# A nanobody against a hemoglobin-like flavoprotein

The site on this hemoglobin-like flavoprotein from Chromatiaceae is a helical surface where methionines and other nonpolar side chains lie among arginines. A binder has to cover the greasy parts without leaving those charges stranded. Nothing here has been tested at the bench: the structures and every effect on binding come from computation.

The target, possibly one domain of the protein: MTSDDIALVRTSWAQLQPQAEQVGAALYQRMFNDHPELRRLFKGEMDEQAHKLMRMVNRTVDTLDDLTSLNRVIIMMGARHSGYGVEDEDYPKMRNALVATLDTHLGSEFTPETRSAWISVYGELAELMMEGAAS

The starting nanobody: QVQLVESGGGLVQAGGSLRLSCAASGYTSGDWAIGWYRQAPGKERELVAGIFTADDTTYYADSVKGRFTISRDNAKNTVYLQMNSLKPEDTAVYYCAAVNFDDDFEFYWGQGTQVTVSS

The two are predicted to dock like this:
Amino acid sequence: MTSDDIALVRTSWAQLQPQAEQVGAALYQRMFNDHPELRRLFKGEMDEQAHKLMRMVNRTVDTLDDLTSLNRVIIMMGARHSGYGVEDEDYPKMRNALVATLDTHLGSEFTPETRSAWISVYGELAELMMEGAAS
Amino acid sequence: QVQLVESGGGLVQAGGSLRLSCAASGYTSGDWAIGWYRQAPGKERELVAGIFTADDTTYYADSVKGRFTISRDNAKNTVYLQMNSLKPEDTAVYYCAAVNFDDDFEFYWGQGTQVTVSS
Repeated sequence: MTSDDIALVRTSWAQLQPQAEQVGAALYQRMFNDHPELRRLFKGEMDEQAHKLMRMVNRTVDTLDDLTSLNRVIIMMGARHSGYGVEDEDYPKMRNALVATLDTHLGSEFTPETRSAWISVYGELAELMMEGAAS
Repeated sequence: QVQLVESGGGLVQAGGSLRLSCAASGYTSGDWAIGWYRQAPGKERELVAGIFTADDTTYYADSVKGRFTISRDNAKNTVYLQMNSLKPEDTAVYYCAAVNFDDDFEFYWGQGTQVTVSS
């Protein structure tokens, strides 16, 4: 990911933060509507899981410019999610749901450049998650 | 306030074993990861092994997998790193760290303990 990608992700995420709970709920609903089999990976209260996911996204966006610290966290998170049963094939499914949810909530602010930036950032984070899962 | 105290480092011959201890206190409730990191001279600090307090999920770096085992004793609030089949390349300062995975990912570090593996 480039410094331009990081800036686009941070700018667009800042616009969404006041509605993060609504974004989290929408993301969760889209994931399970598009891929019902993903429900097996999530236990407990749906709104609690969506809230935790949005907090994790927020912290990840805040640390994108500190790759050393980010790598340490993301690798461990990947190992944990592998223990929950997340497979490599699930990351594109979750990416697609995220991008579609961002598109809905950002509207015209979700430019092709912003979309490409989110895909690029997600791709690098997913690679670190899969590295943790393989260990 | 989170406090971490490492012990168990020392000098050992290649092929030998050591057990590191990390006595931990001051956790807030939540989802924490306790991990062992190491730093060799001239290198960056790297994650070696970790364990999550909420579900005991573990992680091991490829370089130590099968040789090192992380475990936790809740009654003593202590995390252990059993290091077997030690190699000279395992020589480093080993740090215990706690990270709040349910909040801001702040790192709390111990002072470090030296492990030296002679050939």

Numbering is sequential along each chain and follows no antibody scheme. Every change is to the binder and is made on the incumbent, the best design so far.

## CDR2 and the target's R80

At the outset, binder D31 and D55 form salt bridges with target R80, while binder F52 lies against target M76 and R80.

The first trial makes F52N, T57V and D104P, and the variant is predicted to bind about as well as the incumbent. N52 gives up target M76 but hydrogen-bonds to Y84, and V57 moves from target R80 to G83 and Y84. Binder D55 loses its salt bridge, and position 104 stays peripheral. Gains and losses seem to cancel, and the starting design stays.

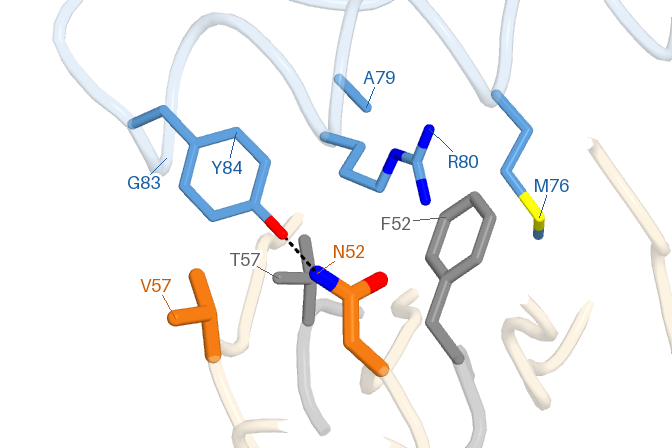
F52N and T57V near target M76, R80 and Y84, with old side chains gray, new ones orange and target residues blue. The close-ups each come from a single predicted structure, whose polar contacts are dashed; a bond that most other predictions lack is treated as absent in the text.

With F52R, T57D and Y59S, the modelled binding is far looser. No reliable pose emerges, so only the old contacts can guide us. Binder Y59 spans target I75, A79, G132 and S135, which a serine could hardly do, and R52 would bring positive charge toward target R80.

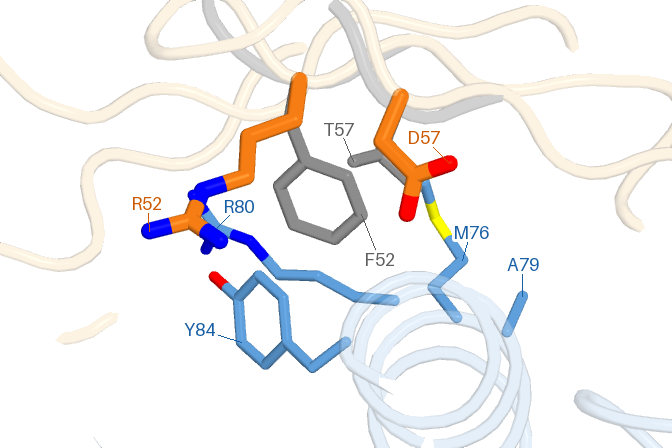
F52R and T57D laid onto the earlier pose, near target M76, R80 and Y84.

For D55N with D102A, predicted affinity falls, again without a trustworthy pose. Asparagine lacks the charge that pairs binder D55 with target R80, a plausible cost. Binder D102 bonds to target R55 through backbone, so the effect of alanine is harder to read.

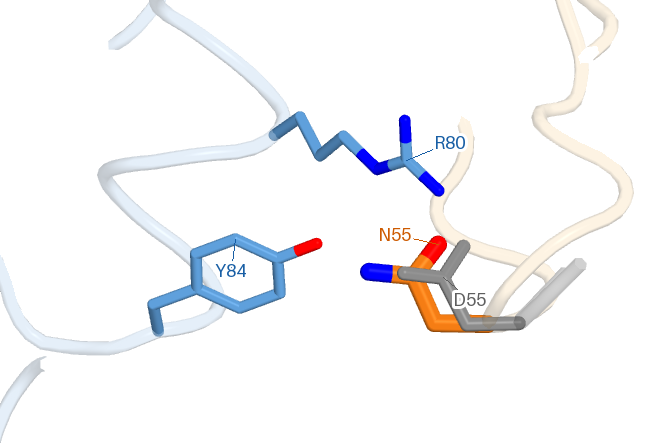
D55N laid onto the earlier pose, beside target R80 and Y84.

D31F and D55F make computed binding much weaker, and the complex cannot be placed with confidence. Both carboxylates serving target R80 are gone, and phenyl rings are apparently no substitute.

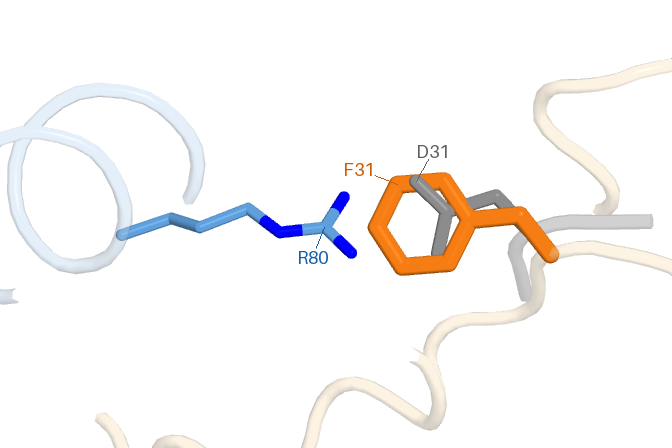
D31F laid onto the earlier pose, beside target R80.

Next to the incumbent, the D55E, T57I and V99N variant is predicted to bind better. E55 keeps the salt bridge to target R80 and the hydrogen bond to Y84, and its longer chain also rests against that ring. I57 extends its reach from target R80 to G83 and Y84, while N99 only grazes target V73. Added nonpolar contact with the charge preserved is a likely explanation, and all three changes carry forward.

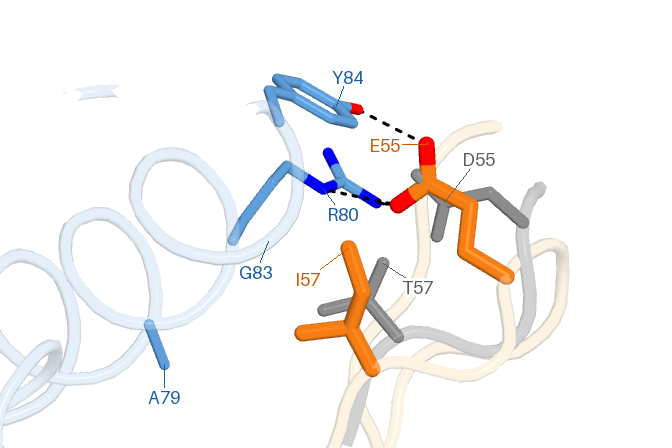
T57I and D55E among target A79, R80, G83 and Y84.

## CDR3 between the target's R59 and R72

A33I, F105Q and F107D leave predicted binding roughly unchanged, so the incumbent stays. Binder F105 covers target M56, R59, T60 and V73, whereas Q105 keeps only R59, with a backbone hydrogen bond. D107 trades ring packing for a salt bridge to target R72, and I33 reaches target R72, V73 and M76. The pose shifts, with binder Y37 gaining hydrogen bonds and E55 losing target Y84, so this looks like a different, comparable fit.

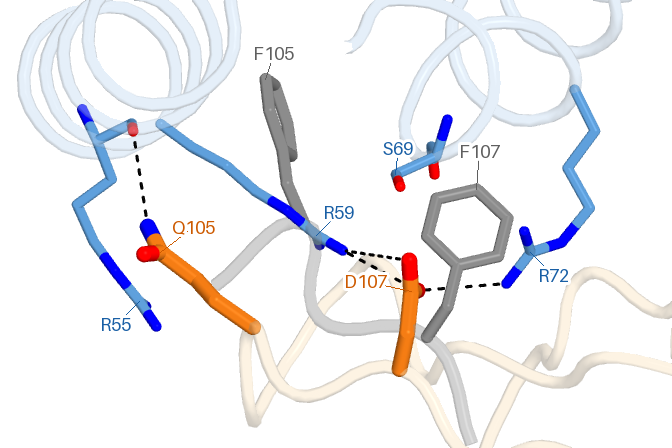
F105Q and F107D near target R59 and R72, with the old binder laid onto the new pose.

With D31S and F105P, the binder is expected to hold more loosely. S31 loses the salt bridge to target R80, although binder D102 picks one up. P105 retreats to target R59 much as glutamine does, this time perhaps with too little compensation elsewhere.

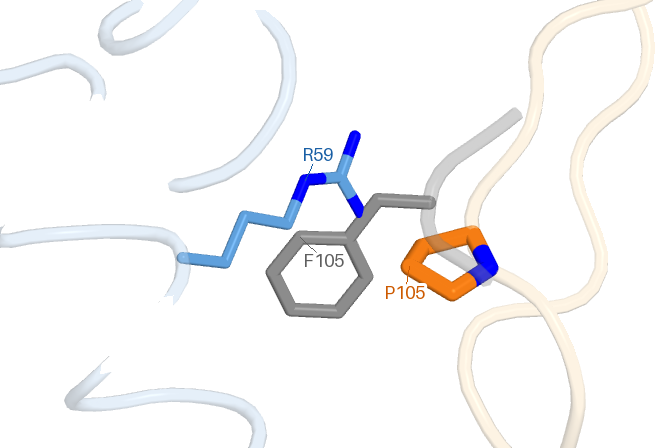
F105P beside target R59, with the old binder laid onto the new pose.

## The CDR2 strands over the target's M76

For G50A with F52S, computed affinity drops. A50 gains contact with target R72 and M76, but S52 hardly reaches M76 and leaves R80. Binder L47 also comes off target M76, and E55 off Y84, despite new bonds from binder Y37. Asparagine at 52 was tolerated while touching target R80 and Y84, so the trouble may be that serine replaces the ring's contacts with almost nothing.

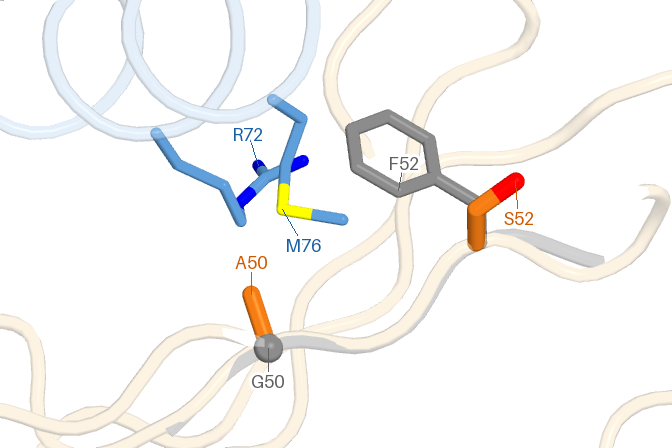
G50A and F52S near target R72 and M76, with the old binder laid onto the new pose.

I57D, T58M and Y59T make predicted binding far weaker, with no dependable pose. Binder T58 is marginal, but I57 and Y59 together cover the target from I75 to Y84 and across to S135. As in the second trial, an acid at 57 accompanies a small residue at 59, so their costs cannot be separated.

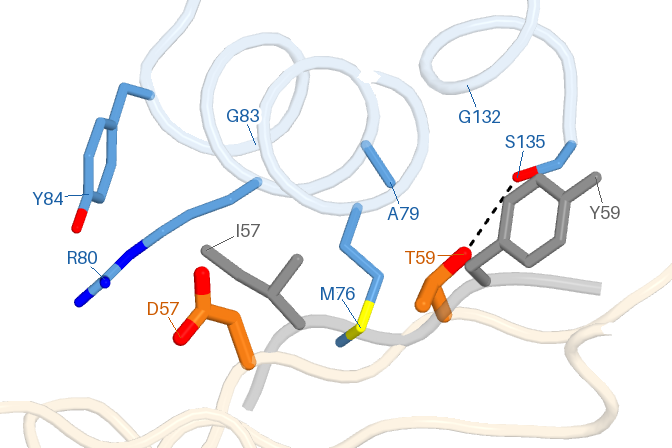
Y59T and I57D near target M76, A79, R80, Y84 and S135.

## The surface around the target's V73 and M77

The I51P, F101I and F105G variant is modelled to bind far worse than the incumbent, and its pose is uncertain. It removes the ring at 101 from target V73, M76 and M77, along with the neighbouring ring at 105. Proline may also distort the strand at 51, a position that scarcely meets the target.

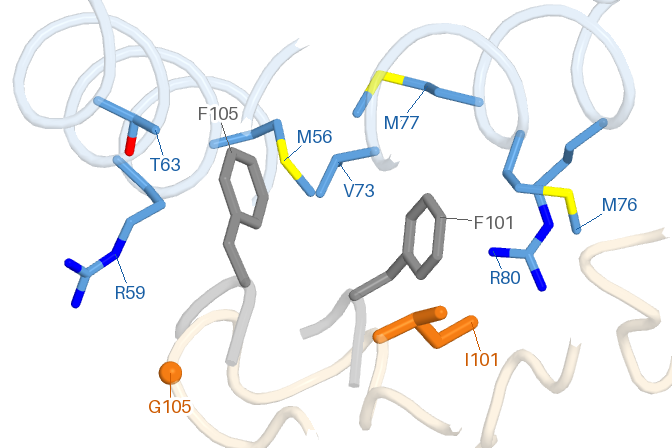
F105G and F101I laid onto the earlier pose, near target M56, R59, V73 and M77.

With F52W and F101Y, the prediction is tighter binding. W52 stays against target M76 and R80 and adds a hydrogen bond to the M76 backbone. Y101 lies on target M56, V73 and M77 and bonds to the V73 backbone. Each ring now carries a donor, which probably suits a nonpolar helix face with accessible carbonyls. The pair enters the incumbent.

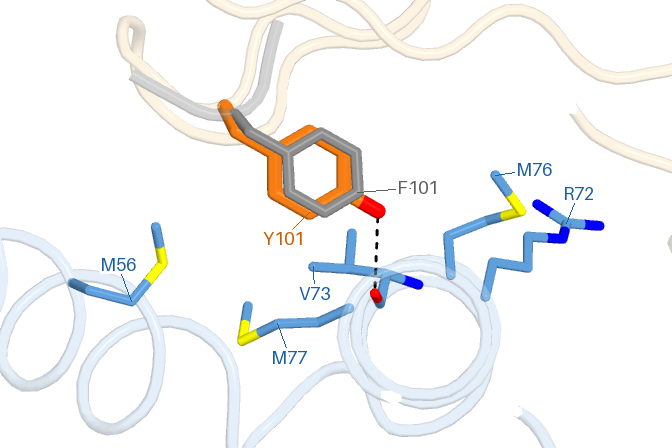
F101Y among target M56, V73, M76 and M77.

For D31W, Y101M and D104H, predicted affinity falls steeply. W31 touches target R80 but cannot form the salt bridge. M101 still covers target V73 and M77 but loses the tyrosine's hydrogen bonds, and H104 remains peripheral. The lost polar contacts are the likeliest cause.

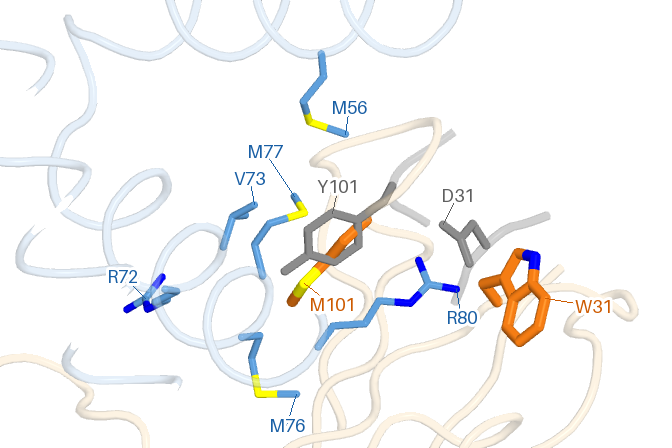
Y101M and D31W near target V73, M76, M77 and R80.

## The rim and the end of CDR3

T53L, D56G and D103Y make modelled binding stronger, and all three are kept. Binder positions 53 and 56 have no consistent target contact before or after, and 103 only brushes target R59. The contacts do not explain this gain.

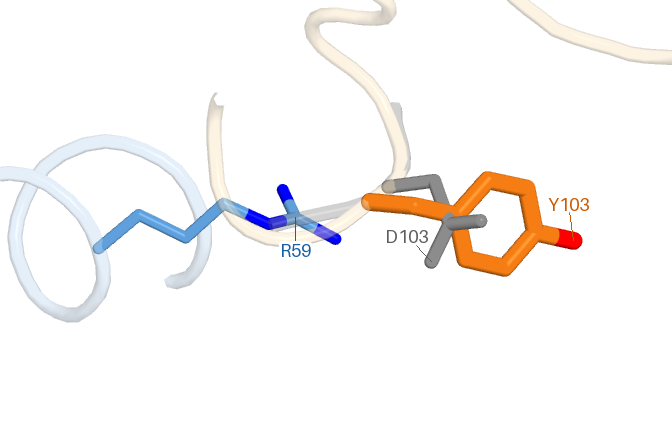
D103Y beside target R59.

The F105W and F107E variant is predicted to bind about as well as the incumbent, which stays. W105 keeps target R59 and V73 while exchanging M56 and T63 for T60, L70 and M77. E107 swaps contact with target S69, R72 and V73 for a salt bridge to R72, which binder W109 no longer touches. It looks like another even trade.

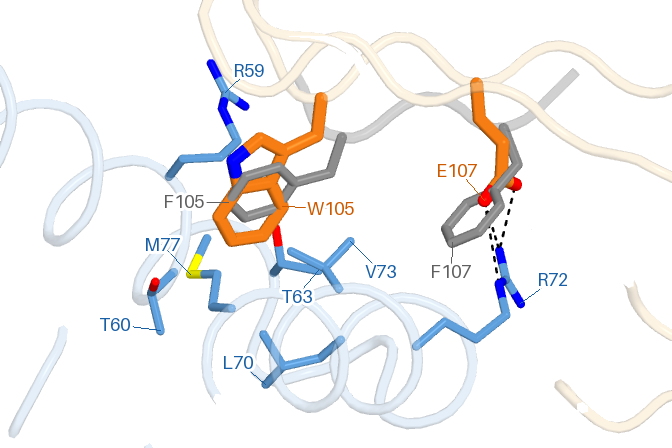
F105W and F107E near target R59, L70, R72, V73 and M77.

With Y101L and F107G, computed binding loosens. L101 keeps nonpolar contact but cannot bond to the backbone of target V73. G107 offers target R72 neither a ring nor a charge, and binder E106 now lies near the like-charged target D66. Any of these could contribute, and neither change is kept.

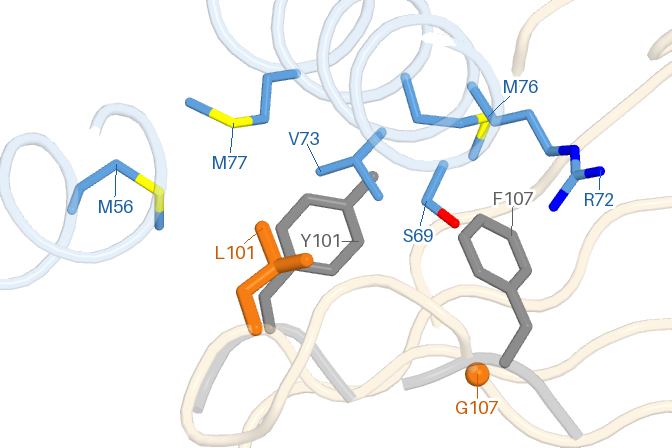
Y101L and F107G near target S69, R72, V73 and M77.

## What this target wants

The best design carries F52W, T53L, D55E, D56G, T57I, V99N, F101Y and D103Y. It is predicted to bind far better than the start, through a confidently modelled interface.

Its sequence: QVQLVESGGGLVQAGGSLRLSCAASGYTSGDWAIGWYRQAPGKERELVAGIWLAEGITYYADSVKGRFTISRDNAKNTVYLQMNSLKPEDTAVYYCAANNYDYDFEFYWGQGTQVTVSS

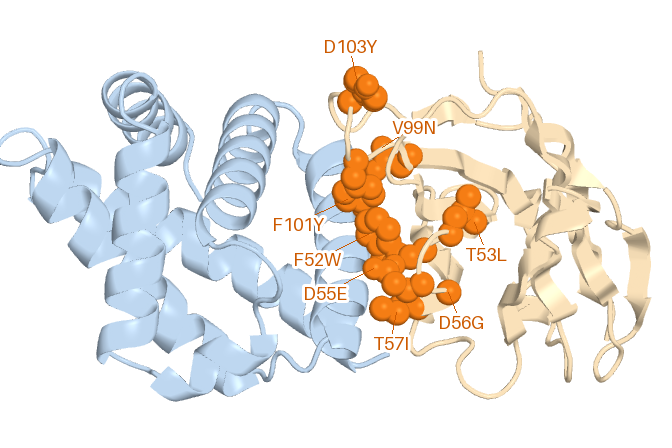
The final complex, with the target pale blue, the binder pale orange and side chains that differ from the start as orange spheres.

Because changes always came in groups, each position's role is an inference. Around target R80 and Y84, the predictions favor acids at binder 31 and 55, with glutamate and a nonpolar isoleucine at 57 in the best combination. Over target M76, V73 and M77, they favor rings that donate hydrogen bonds, W52 and Y101. Binder Y59 spans the gap from target I75 to S135, and framework Y37, L47, K65 and W109 complete the surface.

The end of CDR3 is more permissive. Phenylalanines at binder 105 and 107 serve well, but variants with glutamine or tryptophan at 105 and an acid at 107 facing target R72 come out level.

The predictions argue against replacing the acids at binder 31 and 55 with neutral residues, or the ring at 101 with an aliphatic chain. They also disfavor the combinations that put aspartate at 57, serine or arginine at 52, a small residue at 59, proline at 105, or glycine at 105 or 107.